Designing an antibody against a ribonuclease 3 RNA-binding domain

The target is the double-stranded RNA-binding domain of ribonuclease 3 from Actinobacillus succinogenes. The site covers a loop, its flanking strands and the nearby end of a helix, and it mixes charged and hydrophobic side chains. The binder is an antibody Fv. All structures here are modeled, so every effect on binding is a prediction rather than a measurement.

Target sequence: DPKTRLQEYLQGKRLALPAYNVTDIQGEAHCQTFTVECHVENLDRTFVGVAGSRRKAEQVAAEQILKVLDI

Starting antibody: VH: QVQLVQSGAEVKKPGASVKVSCRASGYTFTDYAISWVRQAPGQGLEWMGWIYPNSGVSDYSQKLQGRVTMTTDTSTNTVYMELRTLQSDDTAVYYCARELGVLQSSSSDYKKSVWGQGTTVTVSS VL: DVVMTQSPLSLPVTLGQPASISCRSSQSVLRPFGSPLLNWFQQGPGQSPRRLIYKVSNRASGVPDRFSGSGSGTDFTLKISRVEAEDVGVYYCMQAPVQYDTFGGGTKVEIK

Numbering runs sequentially along each chain. H: and L: mark the heavy and light chains, and residues without a prefix belong to the target. At the outset, CDR-H2 lies against Phe47 and the helix around Val68, while H:Glu99 and L:Asp101 both form salt bridges with Arg45. Each round mutates the best design so far, the incumbent, and is judged against it.

1. What does H:Glu99Ser/H:Lys112Met do? In CDR-H3, H:Glu99 pairs with Arg45 but sits near the like-charged Asp44, while H:Lys112 has no steady target contact. The pair is predicted to be harmful. Serine only grazes Asp44, methionine finds no partner, and the pose shifts, costing CDR-H3 its backbone hydrogen bonds to Asp44. Losing the salt bridge may outweigh any relief from repulsion, though the two mutations are not separated.

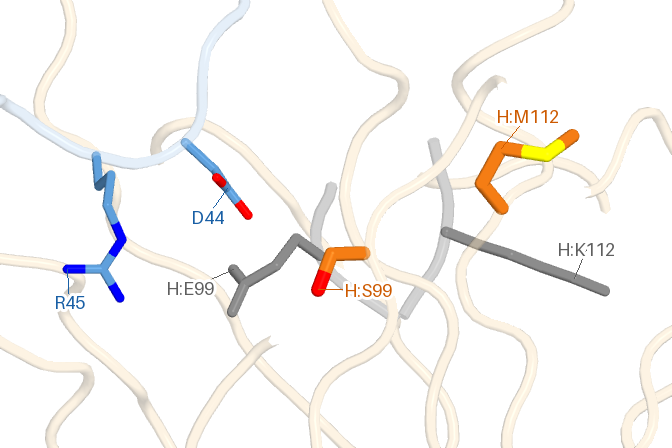
H:Glu99Ser/H:Lys112Met near Asp44 and Arg45, with old side chains in gray, new ones in orange and target residues in blue. Here and below, any dashes link polar atoms that lie close in one sampled model; the discussion ignores those that don't recur across predictions.

2. How does L:Leu37Pro/L:Lys55Arg fare? L:Leu37 in CDR-L1 rests against His39 and Arg45, and L:Lys55 in CDR-L2 brushes His39 and Glu41. Predicted affinity is lower. The arginine gains a salt bridge with Asp44 and contact with Asn42, but proline gives up the leucine's packing, and the shifted pose again loses the CDR-H3 backbone bonds to Asp44. Those losses plausibly exceed the gain.

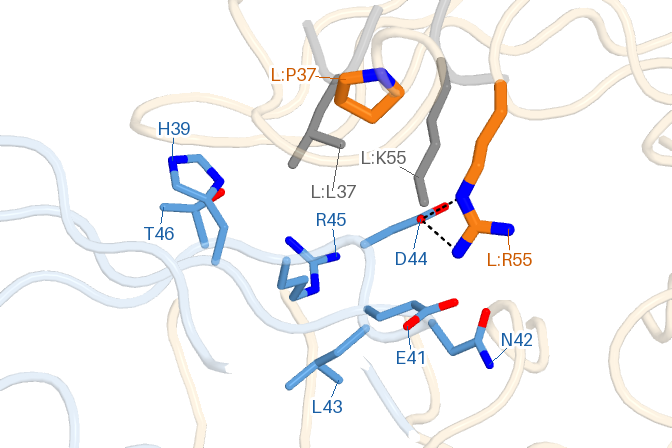
L:Leu37Pro/L:Lys55Arg beside the target stretch from His39 to Thr46.

3. What about L:Leu37Phe, an aromatic ring in place of the leucine on His39 and Arg45? It is predicted to be harmless, with no real gain, and the incumbent stays. Phenylalanine keeps both contacts and adds Asp44 and Thr46. There seems to be room for a ring, but covering more of this polar surface brings little.

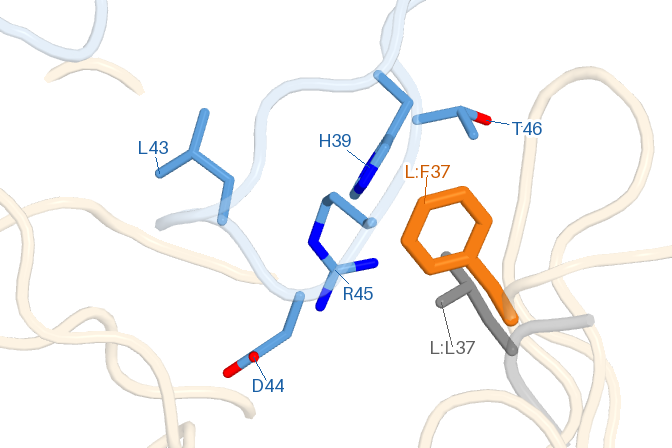
L:Leu37Phe with His39, Asp44, Arg45 and Thr46.

4. What happens with L:Gln99Arg in CDR-L3, where the glutamine only skims Val48? The design ranks higher and becomes the incumbent. Arginine packs against Val48, and the pose shifts: H:Val57 picks up Phe47 and Gln64, H:Ser55 packs against Lys67 instead of Val68, and H:Glu99 no longer crowds Asp44, although H:Leu100 loses its backbone bond there. Arginine's long stem can cover a hydrophobic residue while its charged tip stays exposed, which may suit a strand surface with Glu37 nearby.

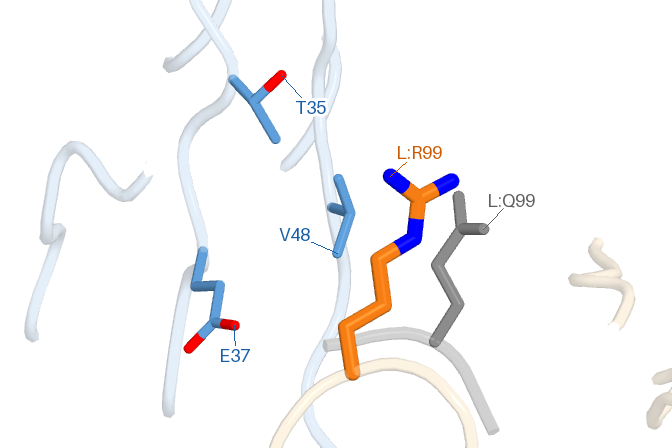
L:Gln99Arg with Thr35, Glu37 and Val48.

5. Where does L:Pro97Gly/L:Arg99Lys lead? L:Pro97 hydrogen-bonds to Thr46 through its backbone, and L:Arg99 lies on Val48. This variant ranks lower. Both contacts survive, yet the pose shifts, undoing the new CDR-H2 contacts and returning H:Glu99 to Asp44's vicinity. Glycine may loosen the loop, or lysine may be an imperfect stand-in for arginine.

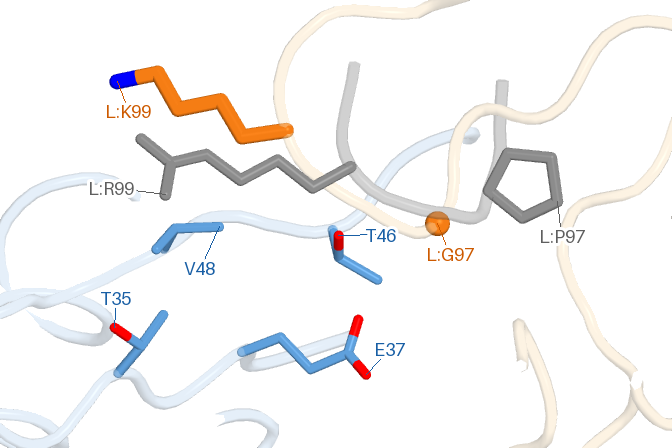
L:Pro97Gly/L:Arg99Lys with Glu37, Thr46 and Val48.

6. How does L:Arg99Leu, a purely hydrophobic replacement for the arginine on Val48, compare? The mutation is predicted to be harmful. Leucine still packs there, but H:Val57 lets go of Phe47 and Gln64 as the pose changes. Covering Val48 is apparently not enough, and arginine's reach or charge may matter.

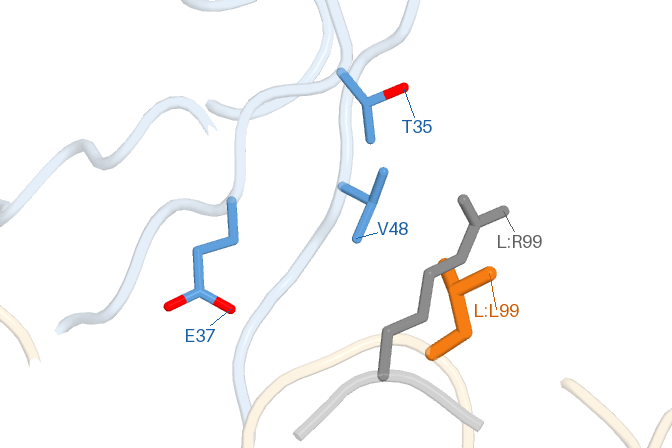
L:Arg99Leu with Thr35, Glu37 and Val48.

7. And L:Arg99Tyr, which trades the same Val48 contact residue for a large aromatic? Predicted affinity falls. Tyrosine also lies against Val48, but the same CDR-H2 contacts disappear and H:Glu99 approaches Asp44 again. Bulk does not appear to replace what arginine supplies.

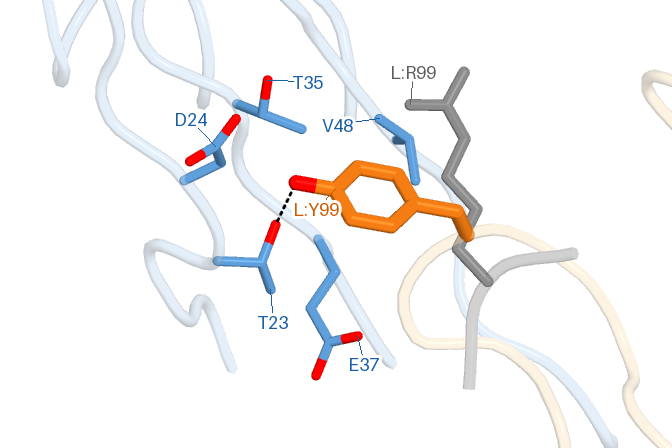
L:Arg99Tyr with Thr23, Asp24, Thr35, Glu37 and Val48.

8. What comes of H:Val102Asn in CDR-H3, where valine lightly touches Asn42, Leu43 and Val68? The rank is essentially unchanged, so the incumbent holds. The new residue makes a backbone hydrogen bond to Asn42, and H:Leu100 regains its bond to Asp44. The CDR-H2 contacts gained in round 4 vanish here too, so other interactions can apparently make up for them.

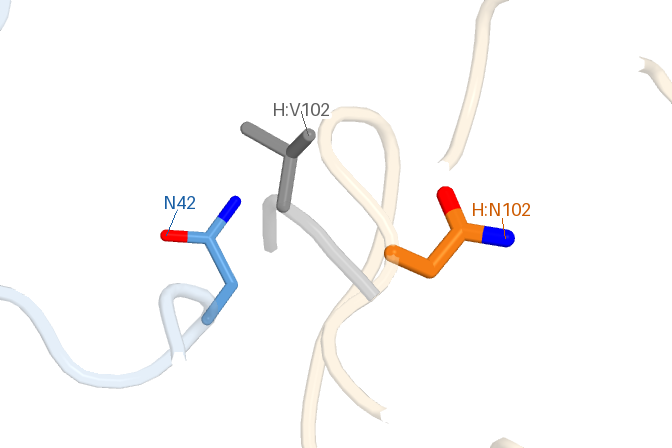
H:Val102Asn near Asn42, with the old binder laid onto the new pose.

9. What is the effect of H:Val57Ile/L:Arg99Lys? H:Val57 nestles among Phe47, Gln64, Lys67 and Val68, while L:Arg99 covers Val48. Predicted affinity is much lower. In the shifted pose, isoleucine keeps only Lys67 and Val68, and lysine has no steady contact. Weakening two separate patches at once could explain the size of the drop, but neither mutation is tested alone.

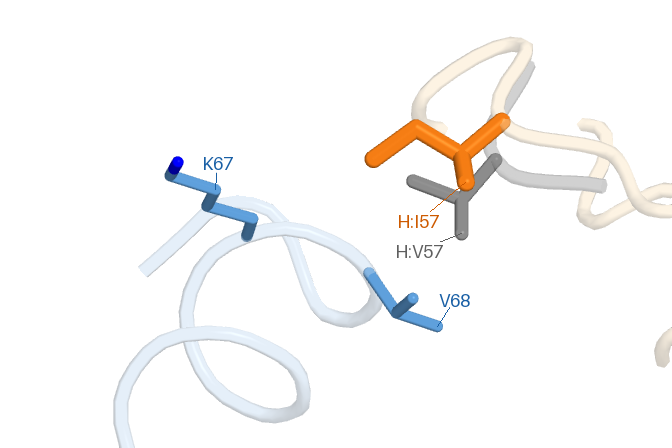
H:Val57Ile near Lys67 and Val68, with the old binder laid onto the new pose.

10. What follows from H:Gln104Tyr, which replaces a CDR-H3 glutamine hydrogen-bonded to Asp44? The mutation is predicted to be harmless but brings no advance, and it is not kept. Tyrosine makes no lasting contact, while L:Arg31 gains a bond to the Val40 backbone. The glutamine's bond seems dispensable, or at least easily offset.

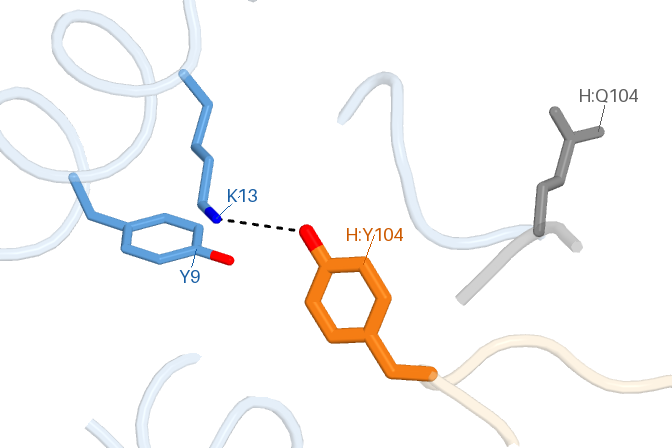
H:Gln104Tyr with Tyr9 and Lys13, the old binder laid onto the new pose.

11. How about L:Arg31Ser/L:Arg99Tyr? In CDR-L1, L:Arg31 bonds to the Leu43 backbone and pairs with Asp44, and L:Arg99 still sits on Val48. The design ranks far lower. The model cannot place the antibody with confidence, so there are no new contacts to interpret. Tyrosine alone cost less in round 7, suggesting that serine adds harm in this combination.

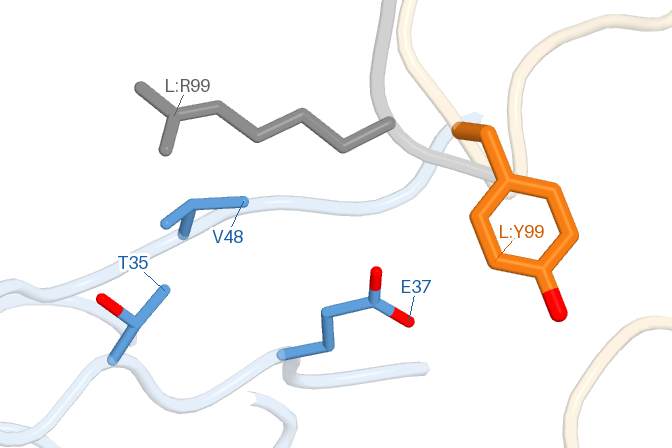
L:Arg99Tyr with Thr35, Glu37 and Val48, the variant laid onto the earlier design's pose.

12. What does H:Leu103Phe/L:Leu37Arg bring? H:Leu103 makes glancing contact with Asn42, Leu43 and Leu69, and L:Leu37 now leans on Asp44. Predicted affinity is about level, leaving the incumbent in place. Phenylalanine only brushes Asn42. The new arginine bonds to the Leu43 backbone and pairs with Asp44, while L:Arg31 leaves Asp44 for Glu37. One arginine largely takes over another's job, which may be why little is gained.

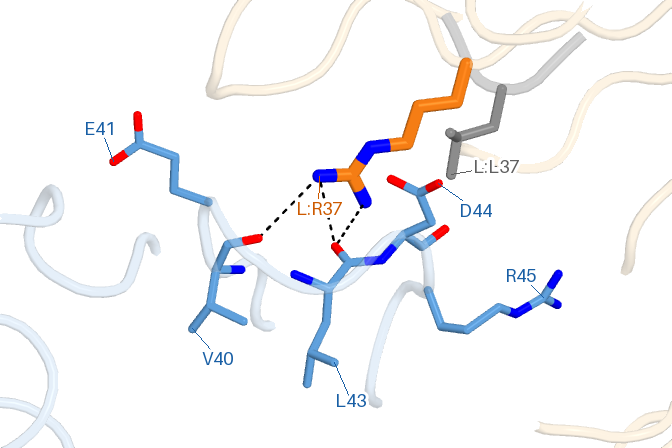
L:Leu37Arg with Val40, Glu41, Leu43, Asp44 and Arg45.

13. How does H:Ser113Ala/L:Arg31Asn turn out? H:Ser113 in CDR-H3 has no steady target contact, whereas L:Arg31 holds the Leu43 backbone and Asp44. The pair is predicted to be helpful and becomes the incumbent. Alanine stays off the target and asparagine only grazes Asp44, but L:Pro97 adds a backbone bond to His39 and L:Arg99 extends onto Thr46. A shorter L:31 might let CDR-L3 settle closer, provided L:Arg99 is present, or alanine might influence the shape of CDR-H3. Neither can be credited alone.

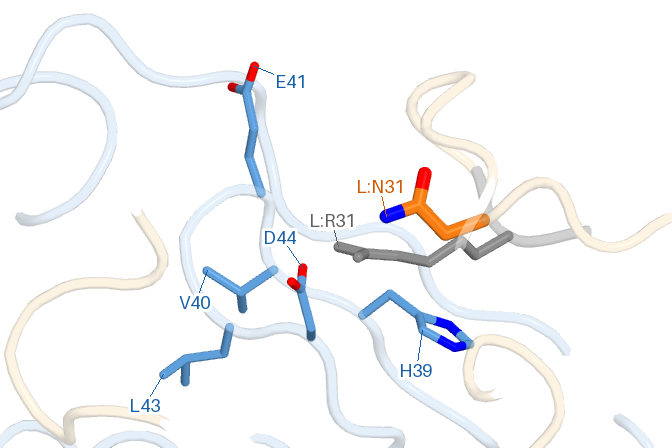
L:Arg31Asn with His39, Val40, Glu41, Leu43 and Asp44.

14. What results from H:Glu99Asp/L:Arg99Thr? H:Glu99 pairs with Arg45, and L:Arg99 now spans Glu37, Thr46 and Val48. The combination is predicted to be very harmful. Aspartate preserves the salt bridge, while threonine makes only faint contact with Arg45, Thr46 and Val48. Lost packing at L:99 is the likelier cause, though the shorter acid may contribute.

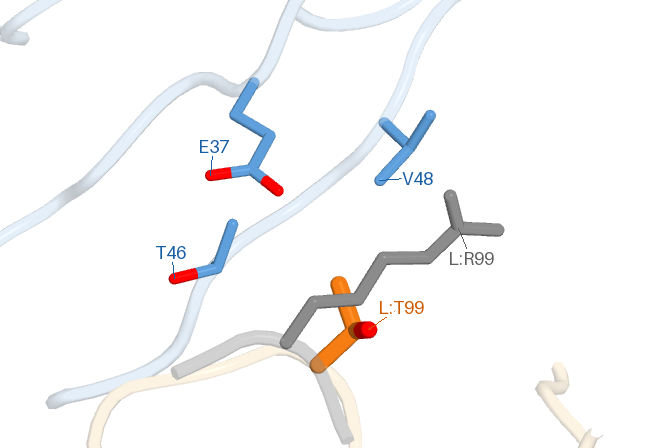
L:Arg99Thr with Glu37, Thr46 and Val48.

15. What does H:Ser105Thr do at a CDR-H3 position with no steady target contact? The variant ranks about the same and is not adopted. Threonine also stays clear of the target, so its extra methyl group probably has nothing to act on.

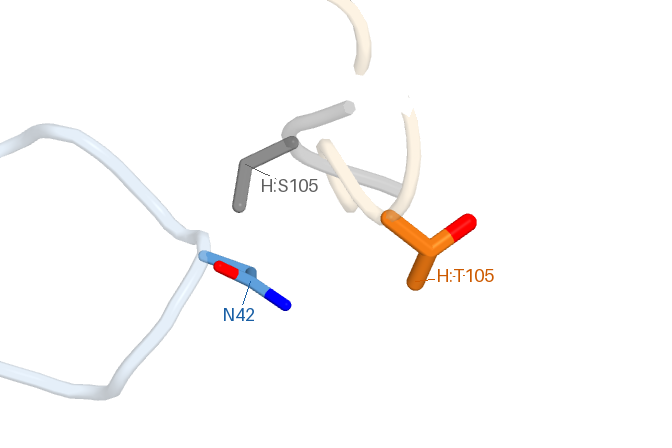
H:Ser105Thr with Asn42, the old binder laid onto the new pose.

The best design is the one from round 13, carrying H:Ser113Ala/L:Arg31Asn/L:Gln99Arg. It ranks far higher than the start, and its interface is modeled with confidence.

Final antibody: VH: QVQLVQSGAEVKKPGASVKVSCRASGYTFTDYAISWVRQAPGQGLEWMGWIYPNSGVSDYSQKLQGRVTMTTDTSTNTVYMELRTLQSDDTAVYYCARELGVLQSSSSDYKKAVWGQGTTVTVSS VL: DVVMTQSPLSLPVTLGQPASISCRSSQSVLNPFGSPLLNWFQQGPGQSPRRLIYKVSNRASGVPDRFSGSGSGTDFTLKISRVEAEDVGVYYCMQAPVRYDTFGGGTKVEIK

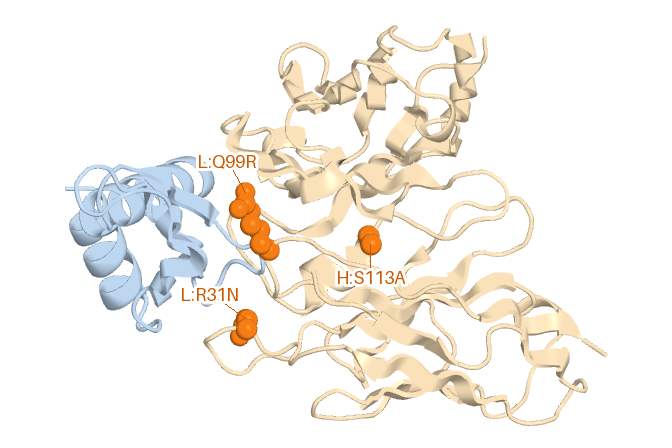
The whole final complex, with the target in pale blue, the binder in pale orange and side chains that differ from the start as orange spheres.

What does this target want from a binder? Most clearly, the predictions favor arginine at L:99, lying across Glu37, Thr46 and Val48. Leucine and tyrosine rank lower there, as does every combination containing lysine or threonine. They also favor keeping acidic side chains at H:99 and L:101 for Arg45, with L:Lys55 answering Asp44 and the L:Pro97 backbone bonding to His39 and Thr46.

The favored packing comes from aromatic H:Trp50 and H:Tyr52 on Arg45 and Phe47, and compact H:Val57 between Phe47 and the helix, with H:Asn54 bonding to the Val68 backbone. On the other side, L:Pro32 and L:Phe33 cover Ala19 and His39. Asparagine at L:31 is favored in company with H:Ala113.

The predictions argue against giving up L:Arg99 and, less firmly because they appear only in pairs, against serine at H:99 or L:31, proline at L:37, glycine at L:97 and isoleucine at H:57. The mutations tried from H:102 to H:105 make little predicted difference, and an extra contact or salt bridge around Asp44 is no guarantee of higher predicted affinity.